# Minibinder design against riboflavin synthase

Target, riboflavin synthase from the Terrabacteria group (possibly a single domain): MFTGIIEELGTVKRAIQNGNTIKLTIQATKIIRDIQLGDSISVNGVCLTVTEFQREEFSADVMPETFKSTSLSSVKEGTMVNLERAMAANGRFGGHFVTGHVDGTGKILNKRKKENAIYIDISIPGSLNHLVINKGSIAIDGTSLTIFGITDQSVTVSIIPHTAKDTILGIKSVGDVVNIEFDMLAKYMYSFMKKEQTESSQGKGITENFLRSNGFL

Starting binder, 91 residues: SNKEERREDLKQILKVMLERQRKLLLFVKGNVGNDSPEIKEDIKKAREFLETQKRILDFLAKNYPFTEEHQKLYEQIKAVIKEVEEELKKF

Predicted starting complex, target first:
């Protein structure tokens, strides 16, 4: 479990294909101080297991399916990535839990500065749009954000300048691919609601209005 | 339209809720005595999150039959929620 509050921007040092896995080596300074073998680190919202580490870098293996289905397939030497350690005592809480299991990818469609915020439009696969809730939460490259607007195939999120400085969302441009994770409880609640509807029970149990009232839809 | 699938989904919902409450408890306990503005804001979010989880849990318990496994998870979630509430009184 992660918080979606990015601790550090790391830099990819190497991405080496070794048979059916990819070994990522990432330069880091803050999170490395208390790292251990087998620790979980979120890398652009992808939960990876530490296999090696040294003073200023760590390595993790990426399974081929994870590599192909996430923005990690686009990283190369010099690429910056969001880093967060798995939740520990004395951490932070942003009101949302992030698993590090990416649901899909989107592309940055637009970035615009308005007053004291940066608004980012991100494409969402149409098959997943039902999991997006206006004023709800979403993780983009592992960063927990509030949804500002929704269309049939996109979401708008907003970030303040501090978040833009401390995450790769300030660095990425229009056309760049981002990892998307929806609220895990929302996924189960929505699935439960749909199965209930096929049993012809109306106005009982979990409904779209219940989900909206509780920040899921 | 499978009753077994709905029972499994409800079990997963309750498991996720329990895990989240345990993580919330660790966060709240670990920050007792921390008066920083950042932690004060995080505690406000923790209270709001807790109240939403309590409403969802109460709704599920009132509207759906629980298996023996569901009931065990439900009691565990209630116990952790009580611990979170006690720790939140320290802020």
């Amino acid at each position: 479990m992660f918080t979606g509050i990015i601790e550090e921007l790391g830099t990819v040092k190497r991405a080496i294909q070794n048979g059916n896995t990819i070994k990522l080596t990432i330069q880091a300074t803050k999170i490395i101080r208390d790292i251990q073998l087998g620790d979980s680190i979120s890398v652009n919202g992808v939960c990876l297991t530490v296999t090696e580490f040294q003073r200023e870098e760590f390595s993790a293996d990426v399974m081929p399916e994870t590599f192909k289905s996430t923005s990690l397939s686009s990283v190369k030497e010099g690429t910056m990535v969001n880093l967060e350690r798995a939740m520990a005592a004395n951490g932070r809480f942003g009101g949302h839990f992030v698993t590090g299991h990416v649901d899909g990818t989107g592309k940055i469609l637009n970035k615009r500065k308005k007053e004291n915020a940066i608004y980012i439009d991100i494409s969402i696969p149409g098959s997943l749009n039902h999991l997006v809730i206006n004023k709800g939460s979403i993780a983009i490259d592992g960063t927990s954000l509030t949804i500002f607007g929704i269309t049939d195939q996109s979401v708008t999120v907003s970030i303040i300048p501090h978040t833009a400085k401390d995450t790769i969302l300030g660095i990425k441009s229009v056309g760049d691919v981002v990892n998307i994770e929806f609220d895990m409880l929302a996924k189960y609640m929505y699935s439960f609601m749909k199965k209930e509807q096929t049993e012809s029970s109306q106005g009982k149990g979990i409904t779209e209005n219940f989900l909206r009232s509780n920040g899921f839809l | 339209s499978n009753k077994e699938e709905r029972r499994e989904d409800l079990k997963q919902i309750l498991k996720v809720m329990l895990e989240r409450q345990r993580k919330l408890l660790l966060f709240v306990k670990g920050n007792v005595g921390n008066d920083s503005p950042e932690i004060k804001e995080d505690i406000k979010k923790a209270r709001e999150f807790l109240e939403t989880q309590k409403r969802i849990l109460d709704f599920l318990a009132k509207n759906y039959p629980f298996t023996e496994e569901h009931q065990k998870l439900y009691e565990q979630i209630k116990a952790v929620i009580k611990e979170v509430e006690e720790e939140l009184k320290k802020f």

The target site combined a helical stretch from M184 to E196, a loop from M87 to F97, and a C-terminal segment including I206, F210, N214 and F216. Binder helix 1 ran along the helical stretch to the loop, while helix 2 reached from the loop to the C-terminal segment.

All structures were models, and all binding effects were predicted from them rather than measured. Each trial made swaps in the incumbent, the best binder so far, and was compared with it.

## Trial 1: E38L/K45L/Q53K

With E38L/K45L/Q53K, the binder was expected to bind far less tightly. In helix 2, E38 had rested against target R92 and K45 against target F93 and G94, while Q53 grazed target L185. The variant could not be placed reliably, leaving its contacts unknown. Leucine may have suited the charged R92 less well than glutamate did.

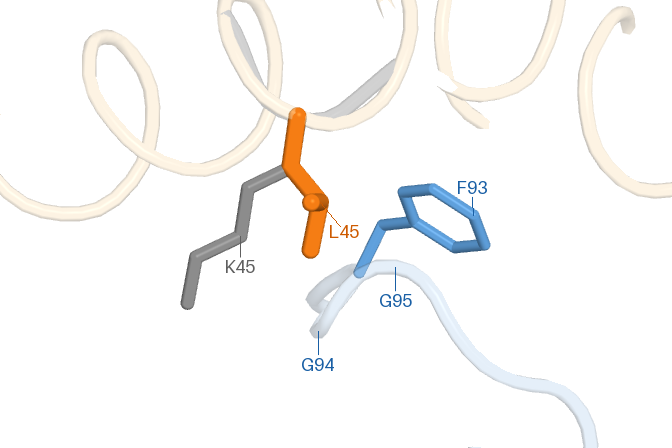
Binder K45L, overlaid on the earlier pose, beside target F93, G94 and G95 (old side chain gray, new orange, target blue). Throughout, dashed lines are the polar contacts of just the one model drawn; the discussion ignores those that don't recur across predictions.

## Trial 2: R20D/K23G/V28A/I56V

Against the incumbent, R20D/K23G/V28A/I56V likely tied on binding and was not kept. Binder position 20 lost its salt bridge to target D183, and G23 retained only glancing contacts. However, binder L24 and L26 gained contacts with the target loop, perhaps compensating. V56 kept isoleucine's partners and added target F210, while position 28 stayed off the interface.

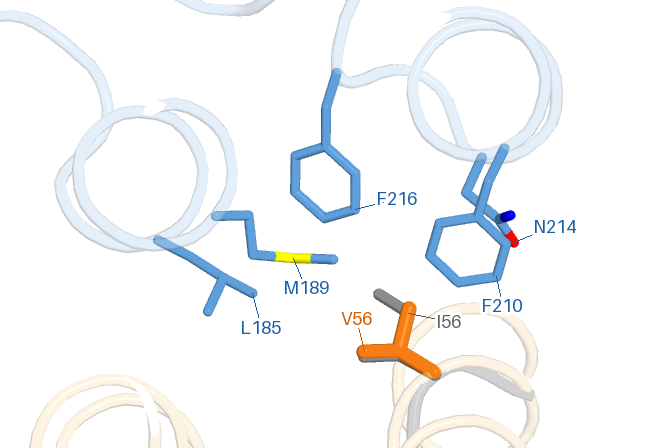
Binder I56V among target L185, M189, F210, N214 and F216.

## Trial 3: R6V/L10F/E19Q

Predicted affinity for the R6V/L10F/E19Q variant fell sharply, and no dependable pose emerged. In helix 1, R6 had lain against target F192 and K195 and paired with E199, L10 had brushed target F192, and E19 had touched target M1. Valine lacks arginine's reach and charge, a plausible cause of the loss.

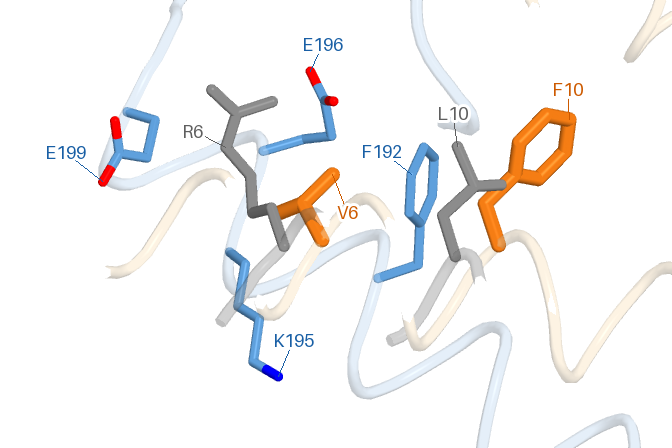
Binder R6V/L10F near target F192, K195, E196 and E199.

## Trial 4: Q12F/I13M/G30L

The binding outlook for Q12F/I13M/G30L was likely strongly negative, with no convincing model of the complex. Binder I13 had nestled among target L185, Y188, M189 and F192, with Q12 also against Y188. Binder G30 had skimmed target N90. Flexible methionine may have fitted that hydrophobic patch poorly, or the larger residues at 12 and 30 may have crowded the interface.

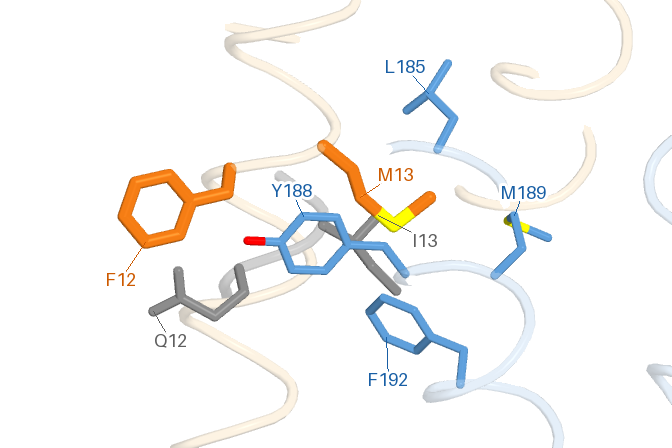
Binder Q12F/I13M beside target L185, Y188, M189 and F192.

## Trial 5: E5I/D9N/Y64F

Our calculations indicated that E5I/D9N/Y64F strongly disfavored complex formation, and the pose was uncertain. Binder E5 and D9 had both met target K195, D9 through a salt bridge. Y64, in the loop after helix 2, had hydrogen-bonded to target E196 and the I206 backbone. The swaps removed both acids and the tyrosine hydroxyl together, so their costs could not be separated.

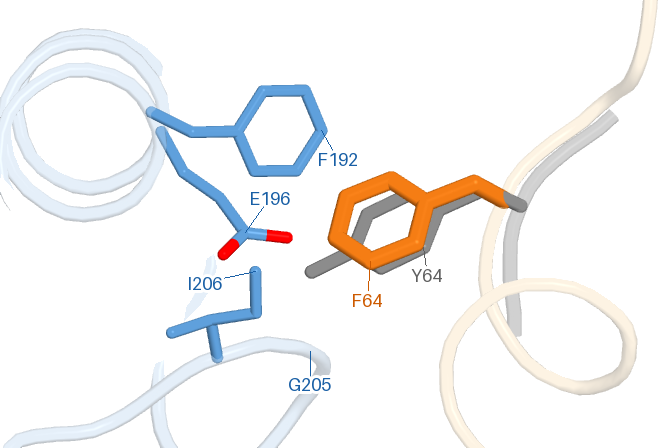
Binder Y64F, overlaid on the earlier pose, with target F192, E196, G205 and I206.

## Trial 6: L10W/R55K/I56T/L60M

With L10W/R55K/I56T/L60M, the binder was expected to bind much more weakly and had no trustworthy placement. In helix 2, R55 had hydrogen-bonded to target N214, I56 had contacted target M189 and F216, and L60 had met target I206. Polar threonine may have been a poor match for these greasy neighbours, and tryptophan added considerable bulk near target F192.

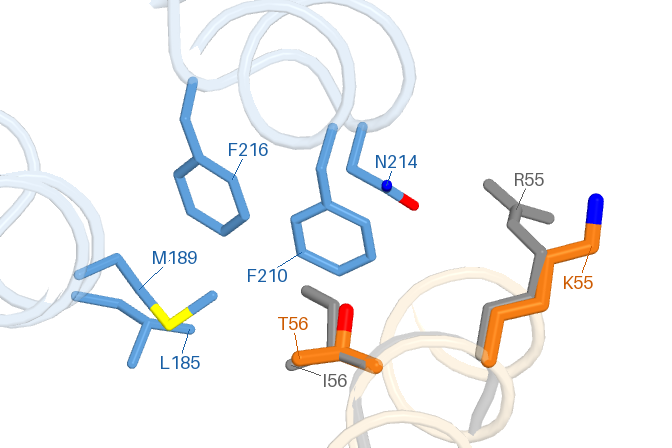
Binder R55K/I56T, overlaid on the earlier pose, with target L185, M189, F210, N214 and F216.

## Trial 7: R6K/D9I/R20H

Against the incumbent, R6K/D9I/R20H likely won on binding, and the variant took its place. Binder K6 preserved the salt bridge to target E199. I9 gave up aspartate's polar bonds but lay against target S191, F192 and K195, while binder E5 took over the pairing with K195. H20 lost the bridge to target D183, kept F97 and added M1. More nonpolar cover for target F192 may have helped, though no swap was tested alone.

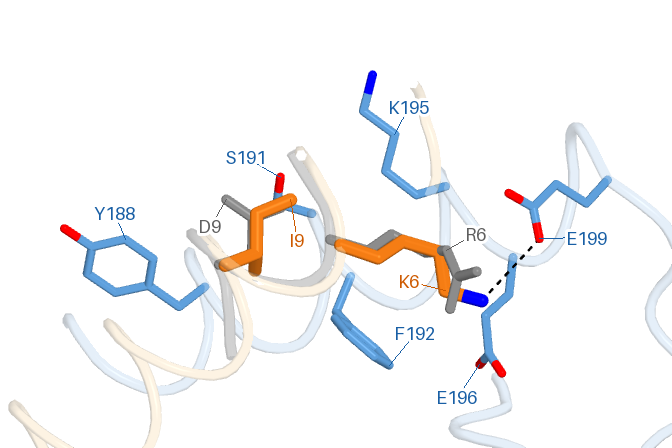
Binder R6K/D9I beside target Y188, S191, F192, K195, E196 and E199.

## Trial 8: E5K/V16I/R55M

Predicted affinity for the E5K/V16I/R55M variant stayed about the same, so the incumbent remained. Binder K5 replaced a salt bridge with a like charge beside target K195, and M55 lost the hydrogen bond to target N214. Binder I16 kept valine's partners, target M184, L185 and Y188. New contacts, from binder K6 to target E196 and binder T52 to target F216, may have offset the losses.

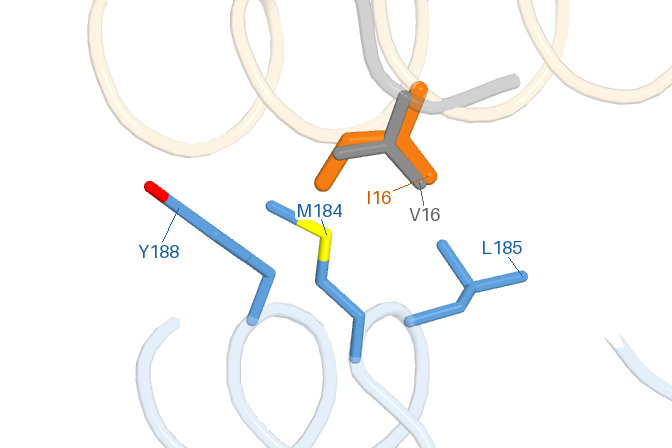
Binder V16I against target M184, L185 and Y188.

## Trial 9: K6R/F27Q/N31D/N63S

For K6R/F27Q/N31D/N63S, the predicted binding outlook was strongly negative. Binder R6 still paired with target E199, and position 63 had been peripheral. Binder Q27 lost contact with target G91 but hydrogen-bonded to the F93 backbone. D31 traded a hydrogen bond to the target G91 backbone for a salt bridge with R92, while binder E38 and D42 lost their packing against R92. The new polar bonds apparently could not replace the aromatic ring and the original fit around this loop.

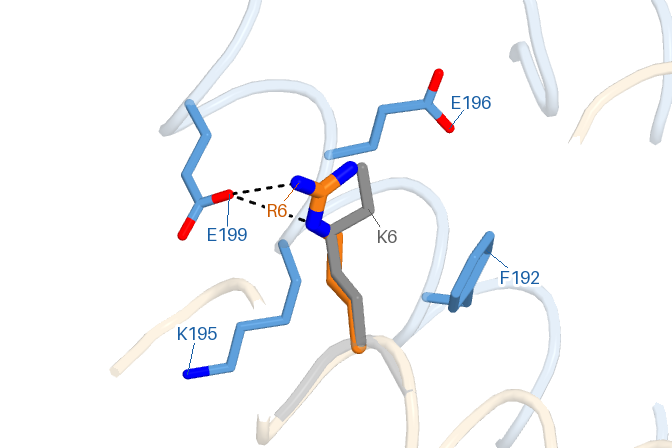
Binder K6R near target F192, K195, E196 and E199, with the old binder overlaid on the new pose.

## Trial 10: K6Y/H20V/Q53V

Our calculations indicated that K6Y/H20V/Q53V disfavored complex formation. Binder Y6 touched target F192 and E196 but could not form the E199 salt bridge, and binder Y64 lost its hydrogen bond to target E196. V20 and V53 kept their predecessors' contacts, suggesting that the missing positive charge at position 6 mattered most.

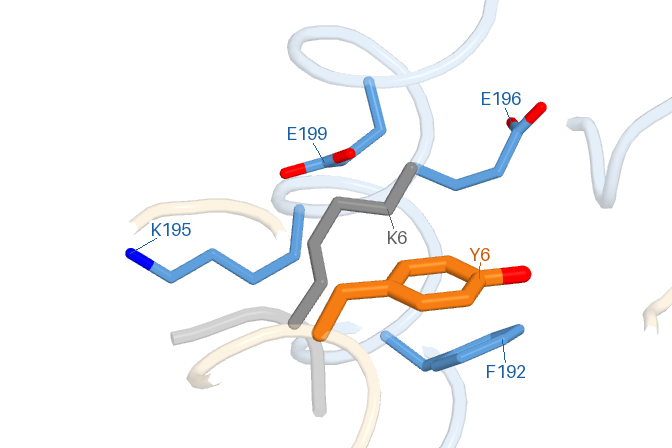
Binder K6Y beside target F192, K195, E196 and E199.

## Trial 11: K3N/I13V/A46G

With K3N/I13V/A46G, the binder was expected to bind less tightly. The shorter V13 no longer reached target F192. G46 in helix 2 only grazed target F93, which also lost binder L24, and N3 dropped a faint contact with target E199. Trimming side chains probably left both target phenylalanines less well covered, and glycine can also loosen a helix.

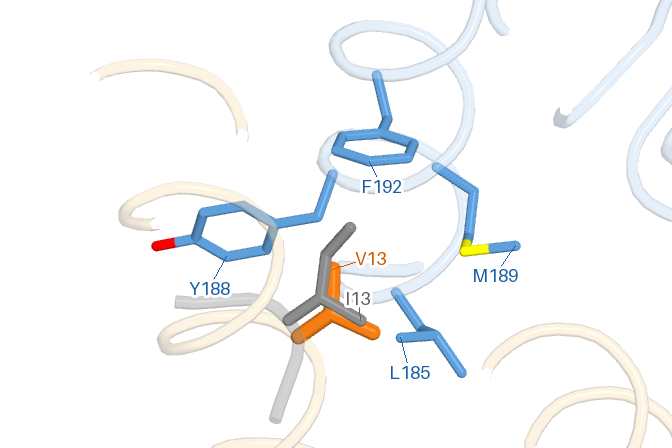
Binder I13V among target L185, Y188, M189 and F192.

## Trial 12: L10F/Q12V/V16F/E38W

Against the incumbent, L10F/Q12V/V16F/E38W likely lost on binding. Binder F10 made firmer contact with target F192, while V12 and W38 stayed against target Y188 and R92, respectively. Binder F16, however, kept only target M184, losing L185 and Y188. Since isoleucine had preserved those contacts, the ring may have been too bulky here.

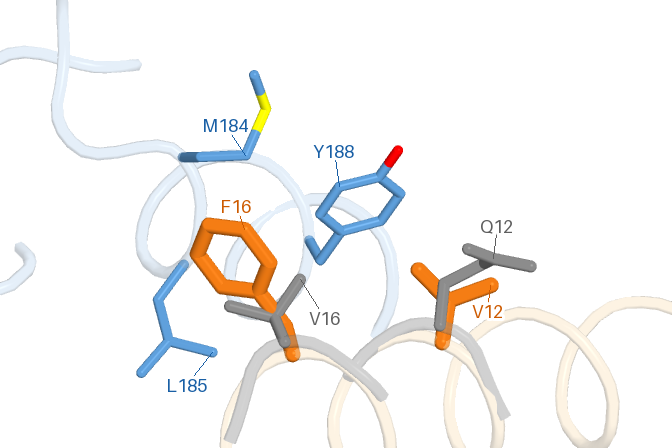
Binder Q12V/V16F near target M184, L185 and Y188.

## Trial 13: G30V/I39Q/D42F/F49Y

Predicted affinity for the G30V/I39Q/D42F/F49Y variant dropped steeply. Binder F42 still touched target R92 and F93 but lost aspartate's salt bridge to R92 and hydrogen bond to the F93 backbone. Binder Y49 retained target F93 and F97, and positions 30 and 39 shed only marginal contacts. Losing the polar anchor at 42 was the likeliest explanation.

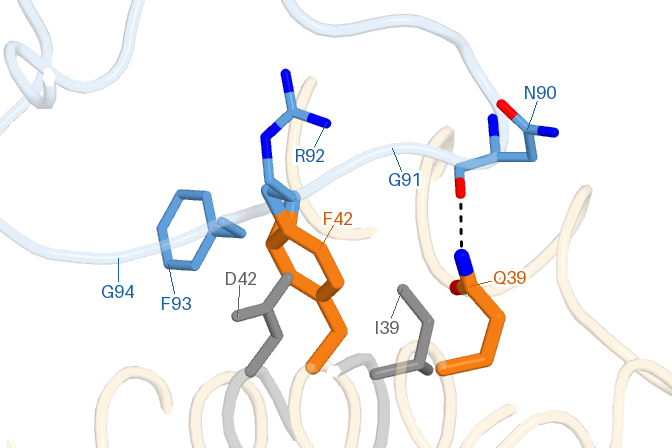
Binder I39Q/D42F beside target N90, G91, R92, F93 and G94.

## Trial 14: H20E/L26M/T52Q

The binding outlook for H20E/L26M/T52Q was likely neutral, and the swaps were dropped. Binder E20 kept target F97 but lost M1 and brought a negative charge close to D183. Q52 hydrogen-bonded to the target N214 backbone and reached F216, possibly balancing that cost. Binder M26, like leucine, only brushed target A89.

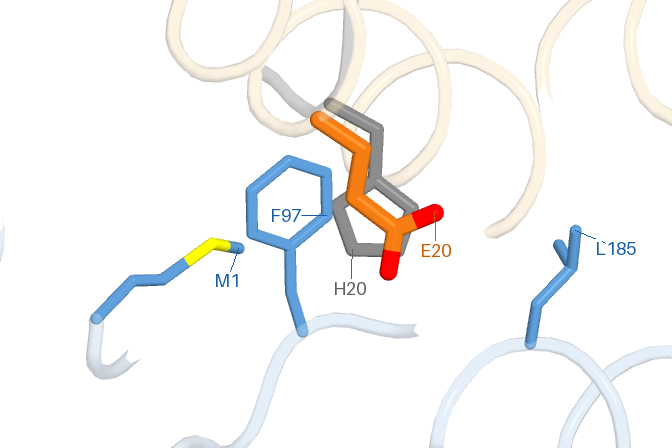
Binder H20E near target M1, F97 and L185.

## Trial 15: I9D/H20Y/V28L/T52Q

Our calculations indicated that I9D/H20Y/V28L/T52Q was roughly neutral toward complex formation, leaving the incumbent unchanged. Binder D9 regained the salt bridge to target K195 as binder E5 lost it. Y20 added target M184, L185 and a hydrogen bond to D183. Q52 again bonded to the target N214 backbone, and L28 made no lasting contact. The added contacts brought no net predicted gain, perhaps because giving up I9 cancelled them.

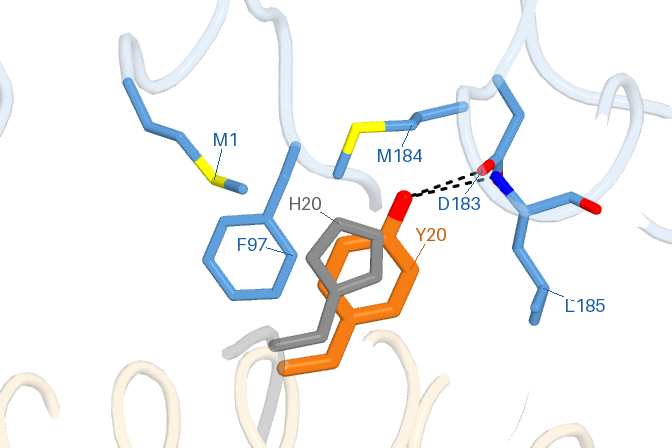
Binder H20Y with target M1, F97, D183, M184 and L185.

## Trial 16: I9V/N31E/I56V/Y64V

With I9V/N31E/I56V/Y64V, the binder was expected to bind far less tightly, and its position was unresolved. Binder positions 9 and 56 shrank, though V56 had appeared in an earlier tie. More suspect were the removal of N31, which had bonded to the target G91 backbone, and of Y64, whose ring had met target F192, G205 and I206. Each had also been replaced in another large predicted loss.

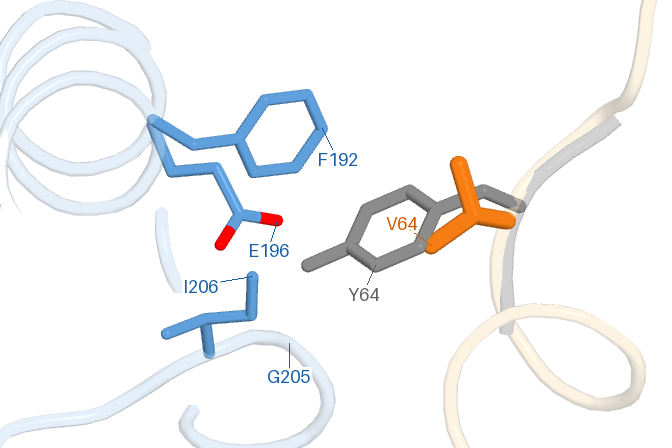
Binder Y64V, overlaid on the earlier pose, with target F192, E196, G205 and I206.

## Trial 17: K23L/L26M/T52K/Q53Y

Against the incumbent, K23L/L26M/T52K/Q53Y likely won on binding and was carried forward. Binder L23 added target M87 to its contacts with M1 and F97, and M26 settled against target M87 and A89. K52 shifted from target N214 to F216, and Y53 turned a glancing touch on target L185 into steady contact. Fuller hydrophobic packing probably outweighed contacts lost by binder E19, H20 and I56. L26M had featured in a tie, so any benefit from it may have depended on L23.

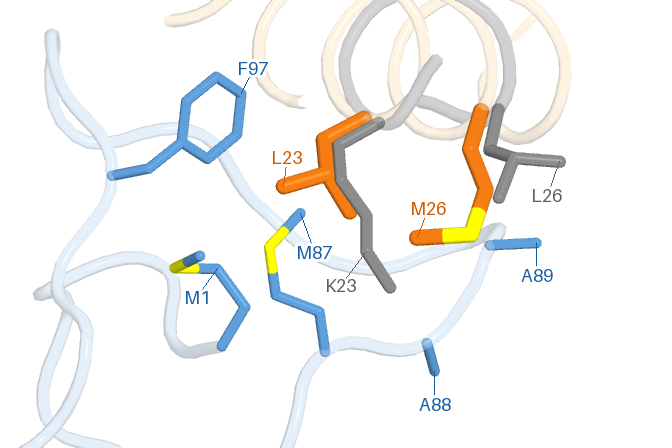
Binder K23L/L26M beside target M1, M87, A88, A89 and F97.

## Trial 18: N2F/K45T/K52I/N63A

Predicted affinity for the N2F/K45T/K52I/N63A variant went down. Binder F2 exchanged a hydrogen bond to target T198 for contact with E199. T45 kept target F93 but lost G95, I52 lost target F216, and position 63 remained off the interface. The β-branched replacements may have lacked lysine's reach.

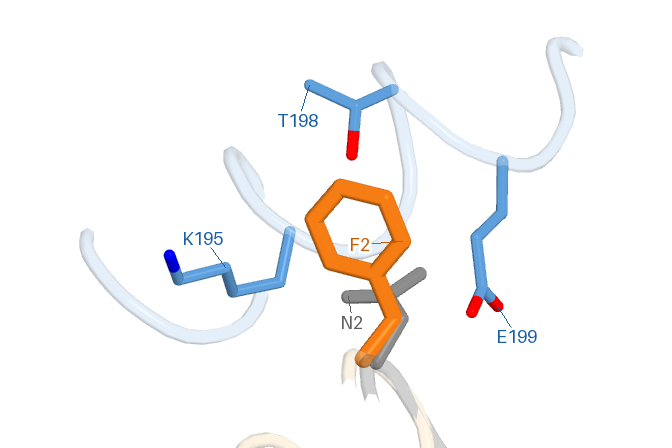
Binder N2F near target K195, T198 and E199.

## The final design

The best design came from trial 17 and carried R6K/D9I/R20H/K23L/L26M/T52K/Q53Y. It was predicted to bind far better than the starting binder, with a confidently modelled interface.

Final sequence: SNKEEKREILKQILKVMLEHQRLLLMFVKGNVGNDSPEIKEDIKKAREFLEKYKRILDFLAKNYPFTEEHQKLYEQIKAVIKEVEEELKKF

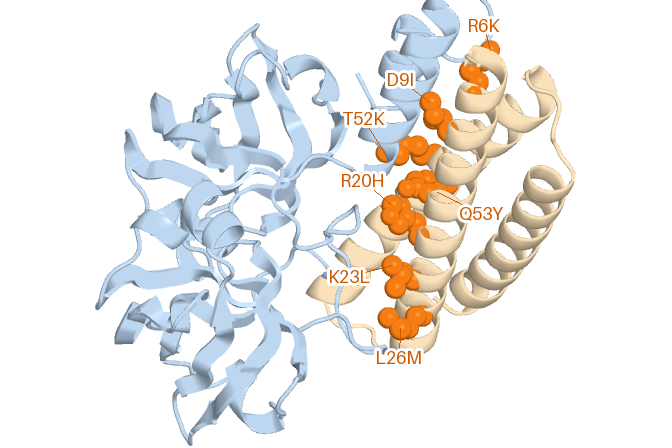
The final complex, with the target pale blue, the binder pale orange, and side chains that differ from the start as orange spheres.

## What this target wants

Because swaps always came in groups, preferences at single positions were inferred. Along the target's M184–F192 stretch, the predictions favored close-fitting aliphatic side chains: isoleucine at binder position 13, valine or isoleucine at 16, and possibly isoleucine at 9. They also favored lysine or arginine at binder position 6, opposite target E199.

At the target's M87–F97 loop, the predictions favored hydrophobic cover from binder L23, M26, F27, A46 and F49, with N31 and D42 supplying polar anchors. On the other side, they favored binder Y64 for its ring and hydrogen bonds, and nonpolar residues at 56, 59 and 60 against the target's C-terminal segment. Binder K52 and Y53 extended that packing to target F216 and L185. Binder position 20 tolerated varied chemistry, and position 28 made no steady contact.

The changes to avoid were those that accompanied predicted losses: removing the charge at binder position 6 or 42, shrinking 13 or 46, putting a ring at 16, and replacing F27, N31 or Y64.